A nanobody against a Bacteroidota inclusion body protein

The surface this nanobody covers on its target, an inclusion body protein from Bacteroidota, is a set of beta strands and their adjoining loops. It offers aromatic rings, exposed backbone and a scattering of polar and charged side chains. All structures and outcomes here are computed, and none has been checked by experiment.

Target sequence: MPNKVINVNIVIDTSRLMNDIKNPSKDQNNPTGINHTYQYMVVSDGASISGQGTGDLSFQAKQGDVVRFYATSEYDNFDQPVIVYSLFKFGGDDVFLKPNFEFQAFPGHDTIVPSGFNPLSVKKVQQDFWFAQNTVNKKGTENYGLRFALYDTDLNLYGYFQWDPTIIAK

Starting nanobody, numbered sequentially along its chain: QVQLVEYGGGSVQAGGYLRLSCVASGSIDNNWVVGWYRQAPGKERELVASILGINYTYYADSVKGRFTISRDNAKNTVYLQMNSLKPEDTAVYYCAAHNVLTNTDAYWGQGTQVTVSS

This is the structural model for those sequences.
Amino acid sequence: MPNKVINVNIVIDTSRLMNDIKNPSKDQNNPTGINHTYQYMVVSDGASISGQGTGDLSFQAKQGDVVRFYATSEYDNFDQPVIVYSLFKFGGDDVFLKPNFEFQAFPGHDTIVPSGFNPLSVKKVQQDFWFAQNTVNKKGTENYGLRFALYDTDLNLYGYFQWDPTIIAK
Amino acid sequence: QVQLVEYGGGSVQAGGYLRLSCVASGSIDNNWVVGWYRQAPGKERELVASILGINYTYYADSVKGRFTISRDNAKNTVYLQMNSLKPEDTAVYYCAAHNVLTNTDAYWGQGTQVTVSS
Repeated sequence: MPNKVINVNIVIDTSRLMNDIKNPSKDQNNPTGINHTYQYMVVSDGASISGQGTGDLSFQAKQGDVVRFYATSEYDNFDQPVIVYSLFKFGGDDVFLKPNFEFQAFPGHDTIVPSGFNPLSVKKVQQDFWFAQNTVNKKGTENYGLRFALYDTDLNLYGYFQWDPTIIAK
Repeated sequence: QVQLVEYGGGSVQAGGYLRLSCVASGSIDNNWVVGWYRQAPGKERELVASILGINYTYYADSVKGRFTISRDNAKNTVYLQMNSLKPEDTAVYYCAAHNVLTNTDAYWGQGTQVTVSS
């Protein structure tokens, strides 16, 4: 079977996070640690084995597969946007080739937006995409650290956060 | 650039103890994960313990309760205290470090042999 790209989308419950943590760290080098209940990770199709929609994820992957992480607020970053800025190995097996995921930008990527709803009509627009990418080295269990920034609705920094997701490649 | 040198390897009987040291060139600040890996002949390299900054530690199940990782920032050194050693702990032990904010690969030491005899 040829190698594939596995896309993992992370949704952060930013409203609950802001309600629970009123004064998070403003130092990106010392983010506020949070538990695993604010994060919902979704991976496509038969890639998920367990932990779909949770802060820890098990999915099928083999050597040479590429994994990409995207993150957004529960408002699709329209409000209270989140920006992941570090995704690094902390424990477990060397599931990925590099200890850190590398951030990639794909500017000007074609996508579809609605242009009307009765009847449904669409148009192509160009959008920039940003994700963290690494390559699977082997199957196993890896503990990562993930750090992100959260901004409020006015786009002012609210704080820096981290948690340590478990990723299992089977 | 960071260079890592391991110290403290040697031979010990089962039930014994050893303390490994990983000395880094330059300052390893709180944004660095430092880990101890081991590799026995014919086996894949495995992470046994790691530390991020001074407070966050990870241990492989095979060493929990027996090994303790710690860090001395003043000496720029990370330690692995290995107690209740077993023959299956026999391996070359490597120190590795990576900065969580950069895209650089990990830095690796050259390794130190630990041999545990029955």

At the start, binder V33 in CDR1 and L52 in CDR2 rest against target F88 and F90. Binder S50 and Y58 in CDR2, and H98 in CDR3, hydrogen bond to the target backbone at F90, G92 and K89 respectively. The CDR3 backbone bonds to target S86 and N100, and framework E44 forms a salt bridge with target K138. Each variant is made from the best design so far, the baseline, and compared with it. Substitutions are always in the binder.

We begin with N31->F and Y56->L together, and computed binding goes down. In the baseline, N31 hydrogen bonds to target R147 and Y56 lies against target F90. Phenylalanine cannot make that bond, but the variant has no reliable pose, and we cannot tell which substitution is responsible.

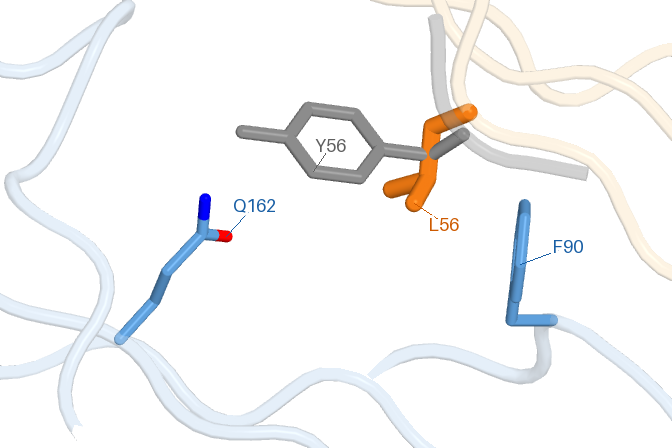
Y56->L near target F90 and Q162, with the old side chain in gray, the new one in orange and target residues in blue. Each close-up shows one of several predicted models, with close polar atoms joined by dashes; the description keeps to bonds found in a majority of the models.

With N31->E alone, predicted affinity is far lower. Glutamate might seem a natural partner for target R147, yet the complex can no longer be modelled with confidence, so no contacts explain the loss. A nearby opposite charge does not guarantee a salt bridge.

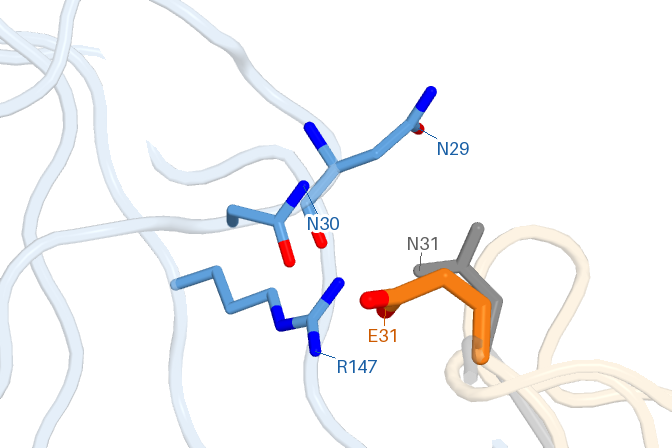
N31->E, laid onto the earlier design's pose, with target N29, N30 and R147.

Y56->K sends computed binding sharply up. Lysine keeps the tyrosine's contact with target F90 and also reaches target D164, forming a salt bridge. Its hydrocarbon stem and charged tip probably suit a site where an aromatic ring lies beside an acid. This variant becomes the baseline.

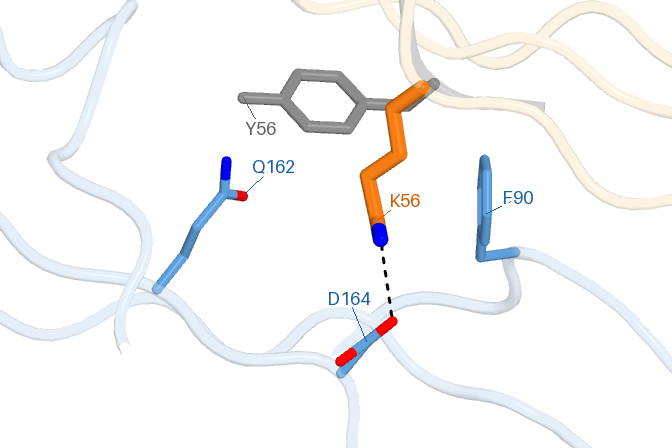
Y56->K with target F90, Q162 and D164.

The pair L52->M and N103->Y leaves predicted affinity about the same. Methionine covers target F88 and F90 as leucine does. Tyrosine extends the asparagine's contact with target E102 to K98, N100 and F101, and binder D105 now meets target K98, while binder K56 loses its packing against target D164. A wider contact patch need not be a better one, and neither substitution is kept.

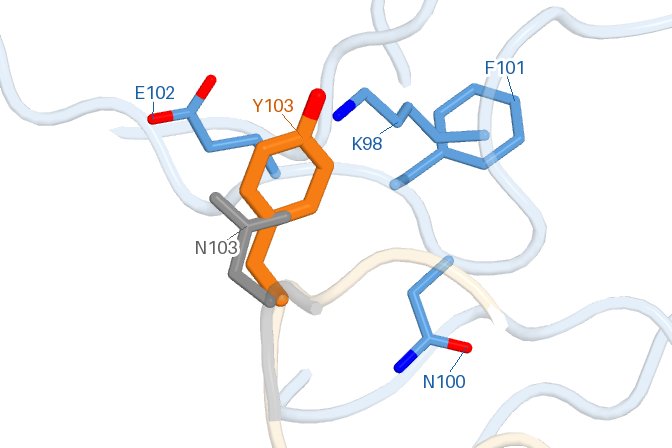
N103->Y with target K98, N100, F101 and E102.

T104->S is predicted to be harmless, with no gain either. Both side chains only graze target P99, so the lost methyl group probably has little to do. The baseline stays.

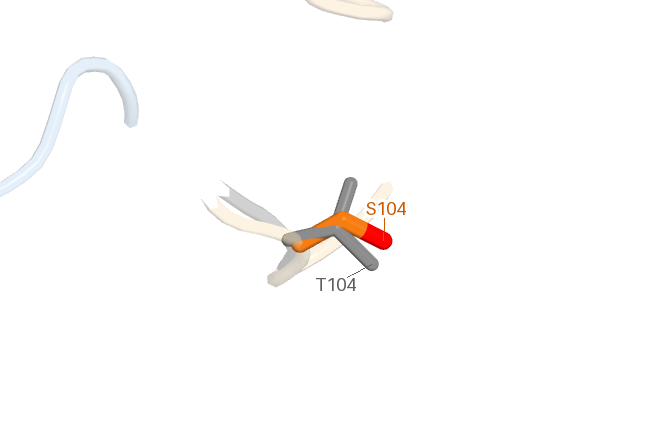
T104->S, with no target residue close enough to be drawn.

The V100->N variant underperforms badly in silico. Either residue hydrogen bonds through its backbone to target S86 and sits against target F88, so the pattern of contacts does not explain the drop. A likely reason is that an amide gives up water to lie on the ring and gains no polar partner, a cost valine avoids. Valine stays.

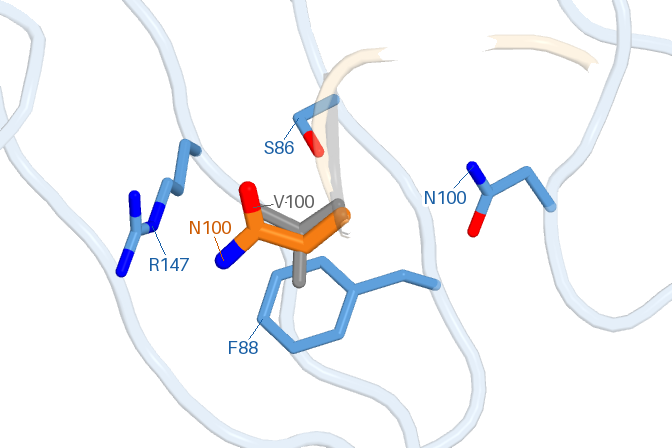
Binder V100->N with target S86, F88, N100 and R147.

Combining S50->G with L101->W is predicted to be very harmful. Tryptophan keeps the leucine's contact with target Y85 and adds target Q28 and N29. Glycine, however, loses the serine's hydrogen bond to the backbone of target F90, and binder V33 loses contact with that residue too. The losses around F90 may outweigh the added surface, though the two effects cannot be separated. Both substitutions are dropped.

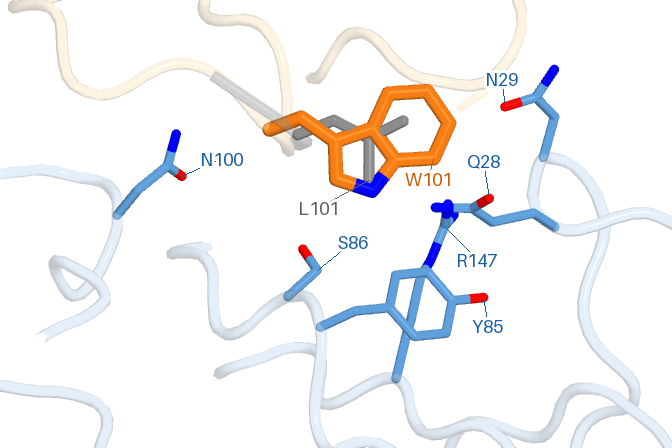
L101->W with target Q28, N29, Y85 and nearby residues.

Next, I54->G is paired with the reversal K56->Y, and predicted affinity is lower. Position 54 has no lasting contact with the target in either form. Tyrosine touches target F90, Q162 and D164 and bonds to the Q162 backbone. Elsewhere, the backbone of binder N30 gains a bond to target R147, and binder Y58 meets target N143. The salt bridge to D164 is gone, which plausibly matters more, although glycine may also loosen CDR2. The baseline is unchanged.

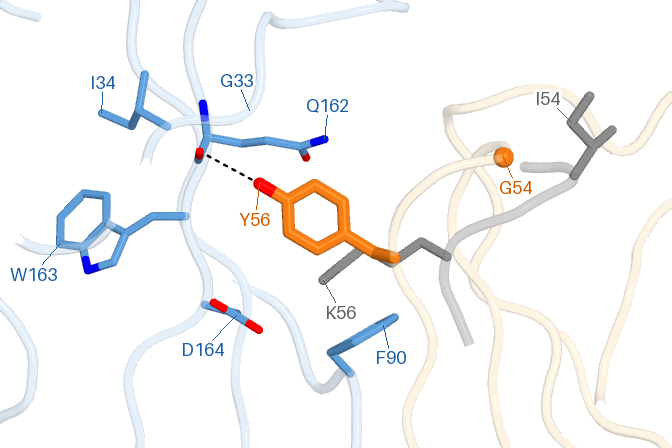
K56->Y and I54->G with target residues including F90, Q162, W163 and D164.

H98->W is predicted to be helpful. Like histidine, tryptophan bonds to the backbone of target K89 and lies against K89 and P99, and its larger ring probably fills this spot more fully. Framework Y37 also comes against target D94, while binder K56 loses packing against target D164 but retains the salt bridge. W98 joins the baseline.

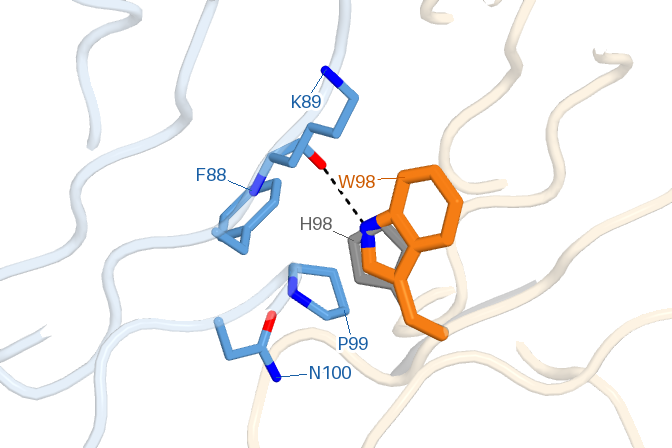
H98->W with target F88, K89, P99 and N100.

After N31->Q, computed binding holds steady. In this baseline, N31 touches target N29 and hydrogen bonds to both N29 and R147. Glutamine keeps those partners, bonding to N29 through that residue's backbone. The site appears to accept a neutral amide of either length, but the substitution is not adopted here.

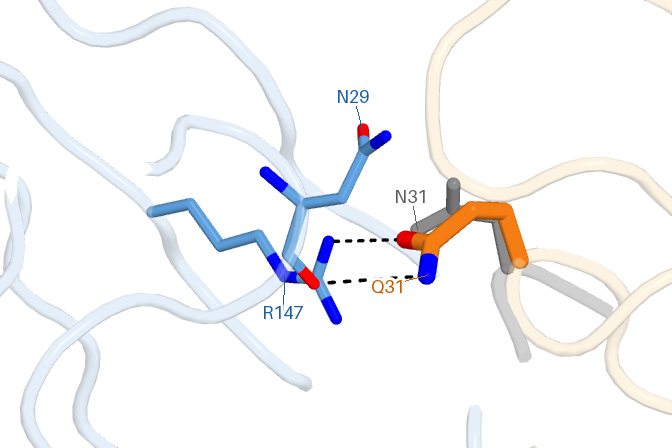
N31->Q with target N29 and R147.

With K56->Y and W98->R together, computed binding falls steeply. Tyrosine cannot form the salt bridge with target D164, and arginine would replace a ring lying against target K89 and P99 with a positive charge beside that lysine. Either could hurt, but without a dependable pose these remain conjectures. Neither is carried forward.

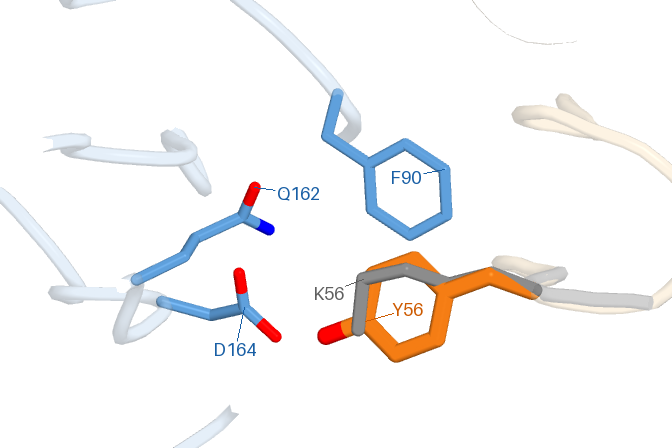
K56->Y, laid onto the earlier design's pose, with target F90, Q162 and D164.

The variant carrying T57->Y and Y58->V has much lower predicted affinity. Position 57 goes from brushing target F90 to having no stable contact. Y58 lies across target F90, G91 and G92 and bonds to the G92 backbone, whereas valine reaches only F90. Glycines leave backbone open to a flat ring with a hydroxyl, so losing Y58 is a plausible cause, though it is not tested alone. The baseline stands.

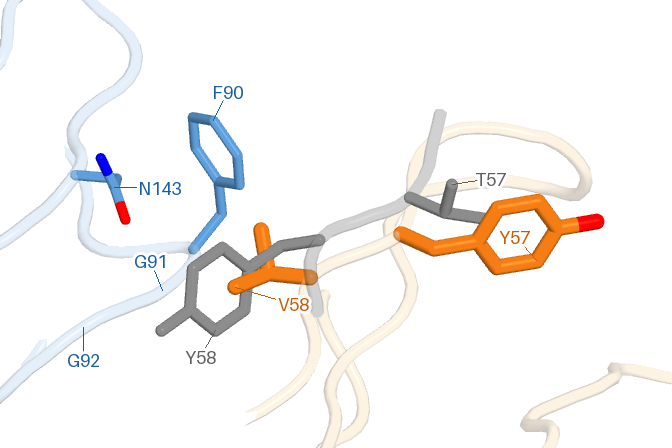
Y58->V and T57->Y with target F90, G91, G92 and N143.

T104->S returns, now alongside W98, and predicted affinity is essentially unchanged. A glancing contact with target P99 gives way to an equally faint one with target N100. Threonine is retained.

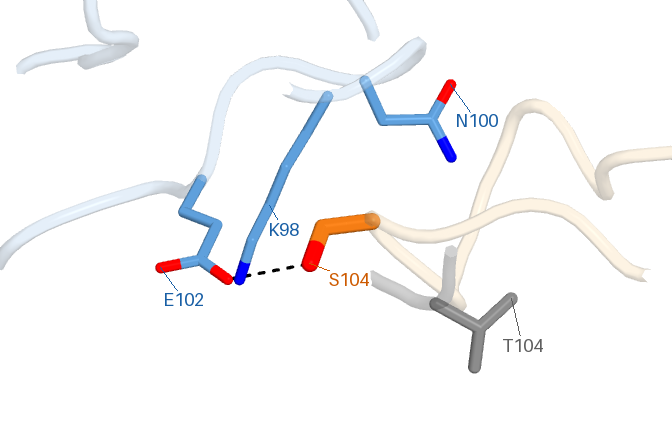
T104->S with target K98, N100 and E102.

N99->H performs on a par with the baseline in silico. This position bonds to target N100 through its own backbone, which histidine does too, and that probably explains the tolerance. The substitution is not kept.

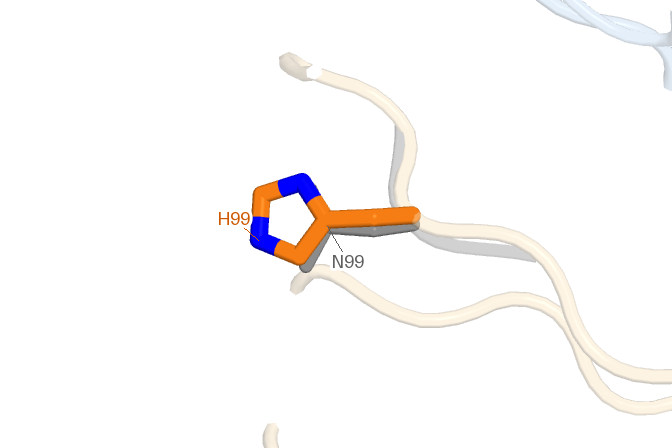
N99->H, with no target residue near enough to be drawn.

For S50->N, computed binding goes far down. Asparagine still bonds to the backbone of target F90, so the contacts alone give no reason. Perhaps the larger amide fits poorly in a space suited to a small hydroxyl. Serine stays, and both variants that replace it fare much worse.

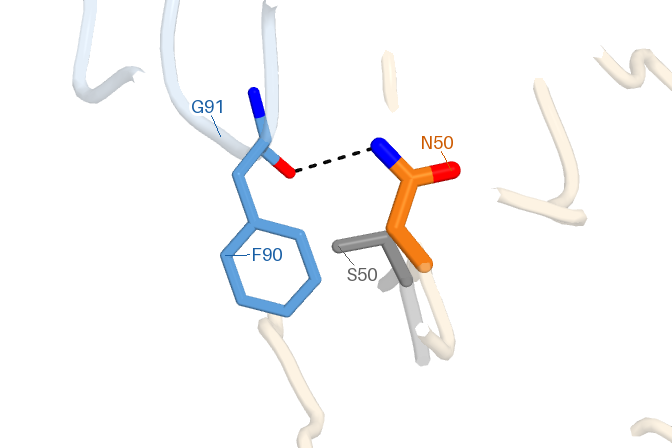
S50->N with target F90 and G91.

Together, N31->Q and A106->Y outperform the baseline in silico. Glutamine again preserves the bonds to target N29 and R147. Where alanine scarcely reaches target P99, tyrosine lies against both P99 and K89, whose hydrocarbon portions suit an aromatic ring. Since N31->Q alone is neutral on this same baseline, the gain probably comes from the tyrosine. Both are carried forward.

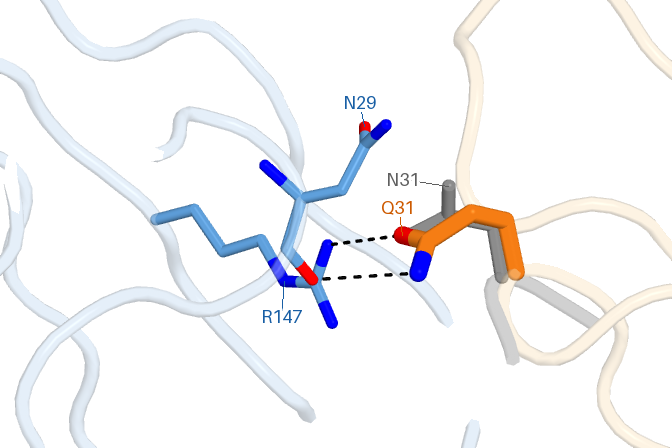
N31->Q beside target N29 and R147.

With L101->S and T102->M, predicted affinity is higher. L101 has no persistent contact in this baseline, whereas serine bonds through its backbone to target N100. T102 only skims target N100, but methionine settles among target V84, Y85, S86, F103 and A132, a largely hydrophobic patch suited to a flexible nonpolar chain. Binder N103 gains hydrogen bonds to the backbone of target F101 and F103, while binder Y106 loses contact with target K89. The loop seems to reseat itself, and neither substitution can be credited alone. Both are kept.

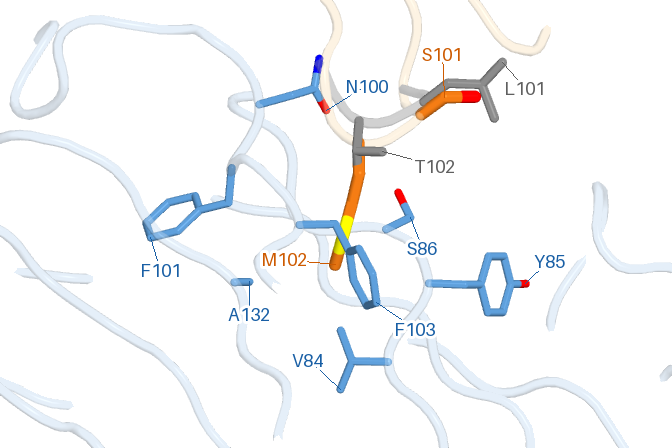
T102->M and L101->S with target V84, Y85, S86, N100, F101, F103 and A132.

The best design overall carries N31->Q, Y56->K, H98->W, L101->S, T102->M and A106->Y. Its interface is modelled with confidence, and its predicted affinity is far higher than that of the starting nanobody.

Final sequence: QVQLVEYGGGSVQAGGYLRLSCVASGSIDNQWVVGWYRQAPGKERELVASILGINKTYYADSVKGRFTISRDNAKNTVYLQMNSLKPEDTAVYYCAAWNVSMNTDYYWGQGTQVTVSS

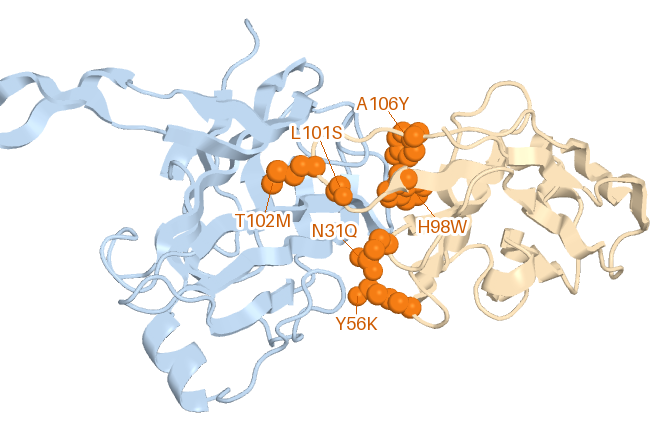
The whole final complex, with the target in pale blue, the binder in pale orange and side chains that differ from the start as orange spheres.

The predictions favor a binder that covers target F88 and F90 with nonpolar side chains, here V33, L52 and V100, and hydrogen bonds to the backbone around them. In CDR2, that means a small serine at 50, a tyrosine at 58 across the target's glycines, and a lysine at 56 that touches target F90 while pairing with D164. In CDR1, position 31 suits a neutral amide facing target N29 and R147.

In CDR3, the predictions favor aromatic rings at 98 and 106 against target P99, and the combination of serine at 101 with methionine at 102, which reaches the hydrophobic patch around target Y85 and F103. Binder positions 99 and 104 tolerate the substitutions tried but gain nothing from them.

The clearest things to avoid are glutamate at binder position 31, asparagine at 50 or 100, and giving up the lysine at 56. Phenylalanine at 31, glycine at 50, valine at 58 and arginine at 98 are also suspect, though each appears only alongside another substitution. Added contact tends to raise computed binding when the existing nonpolar packing, backbone hydrogen bonds and salt bridge to target D164 are preserved.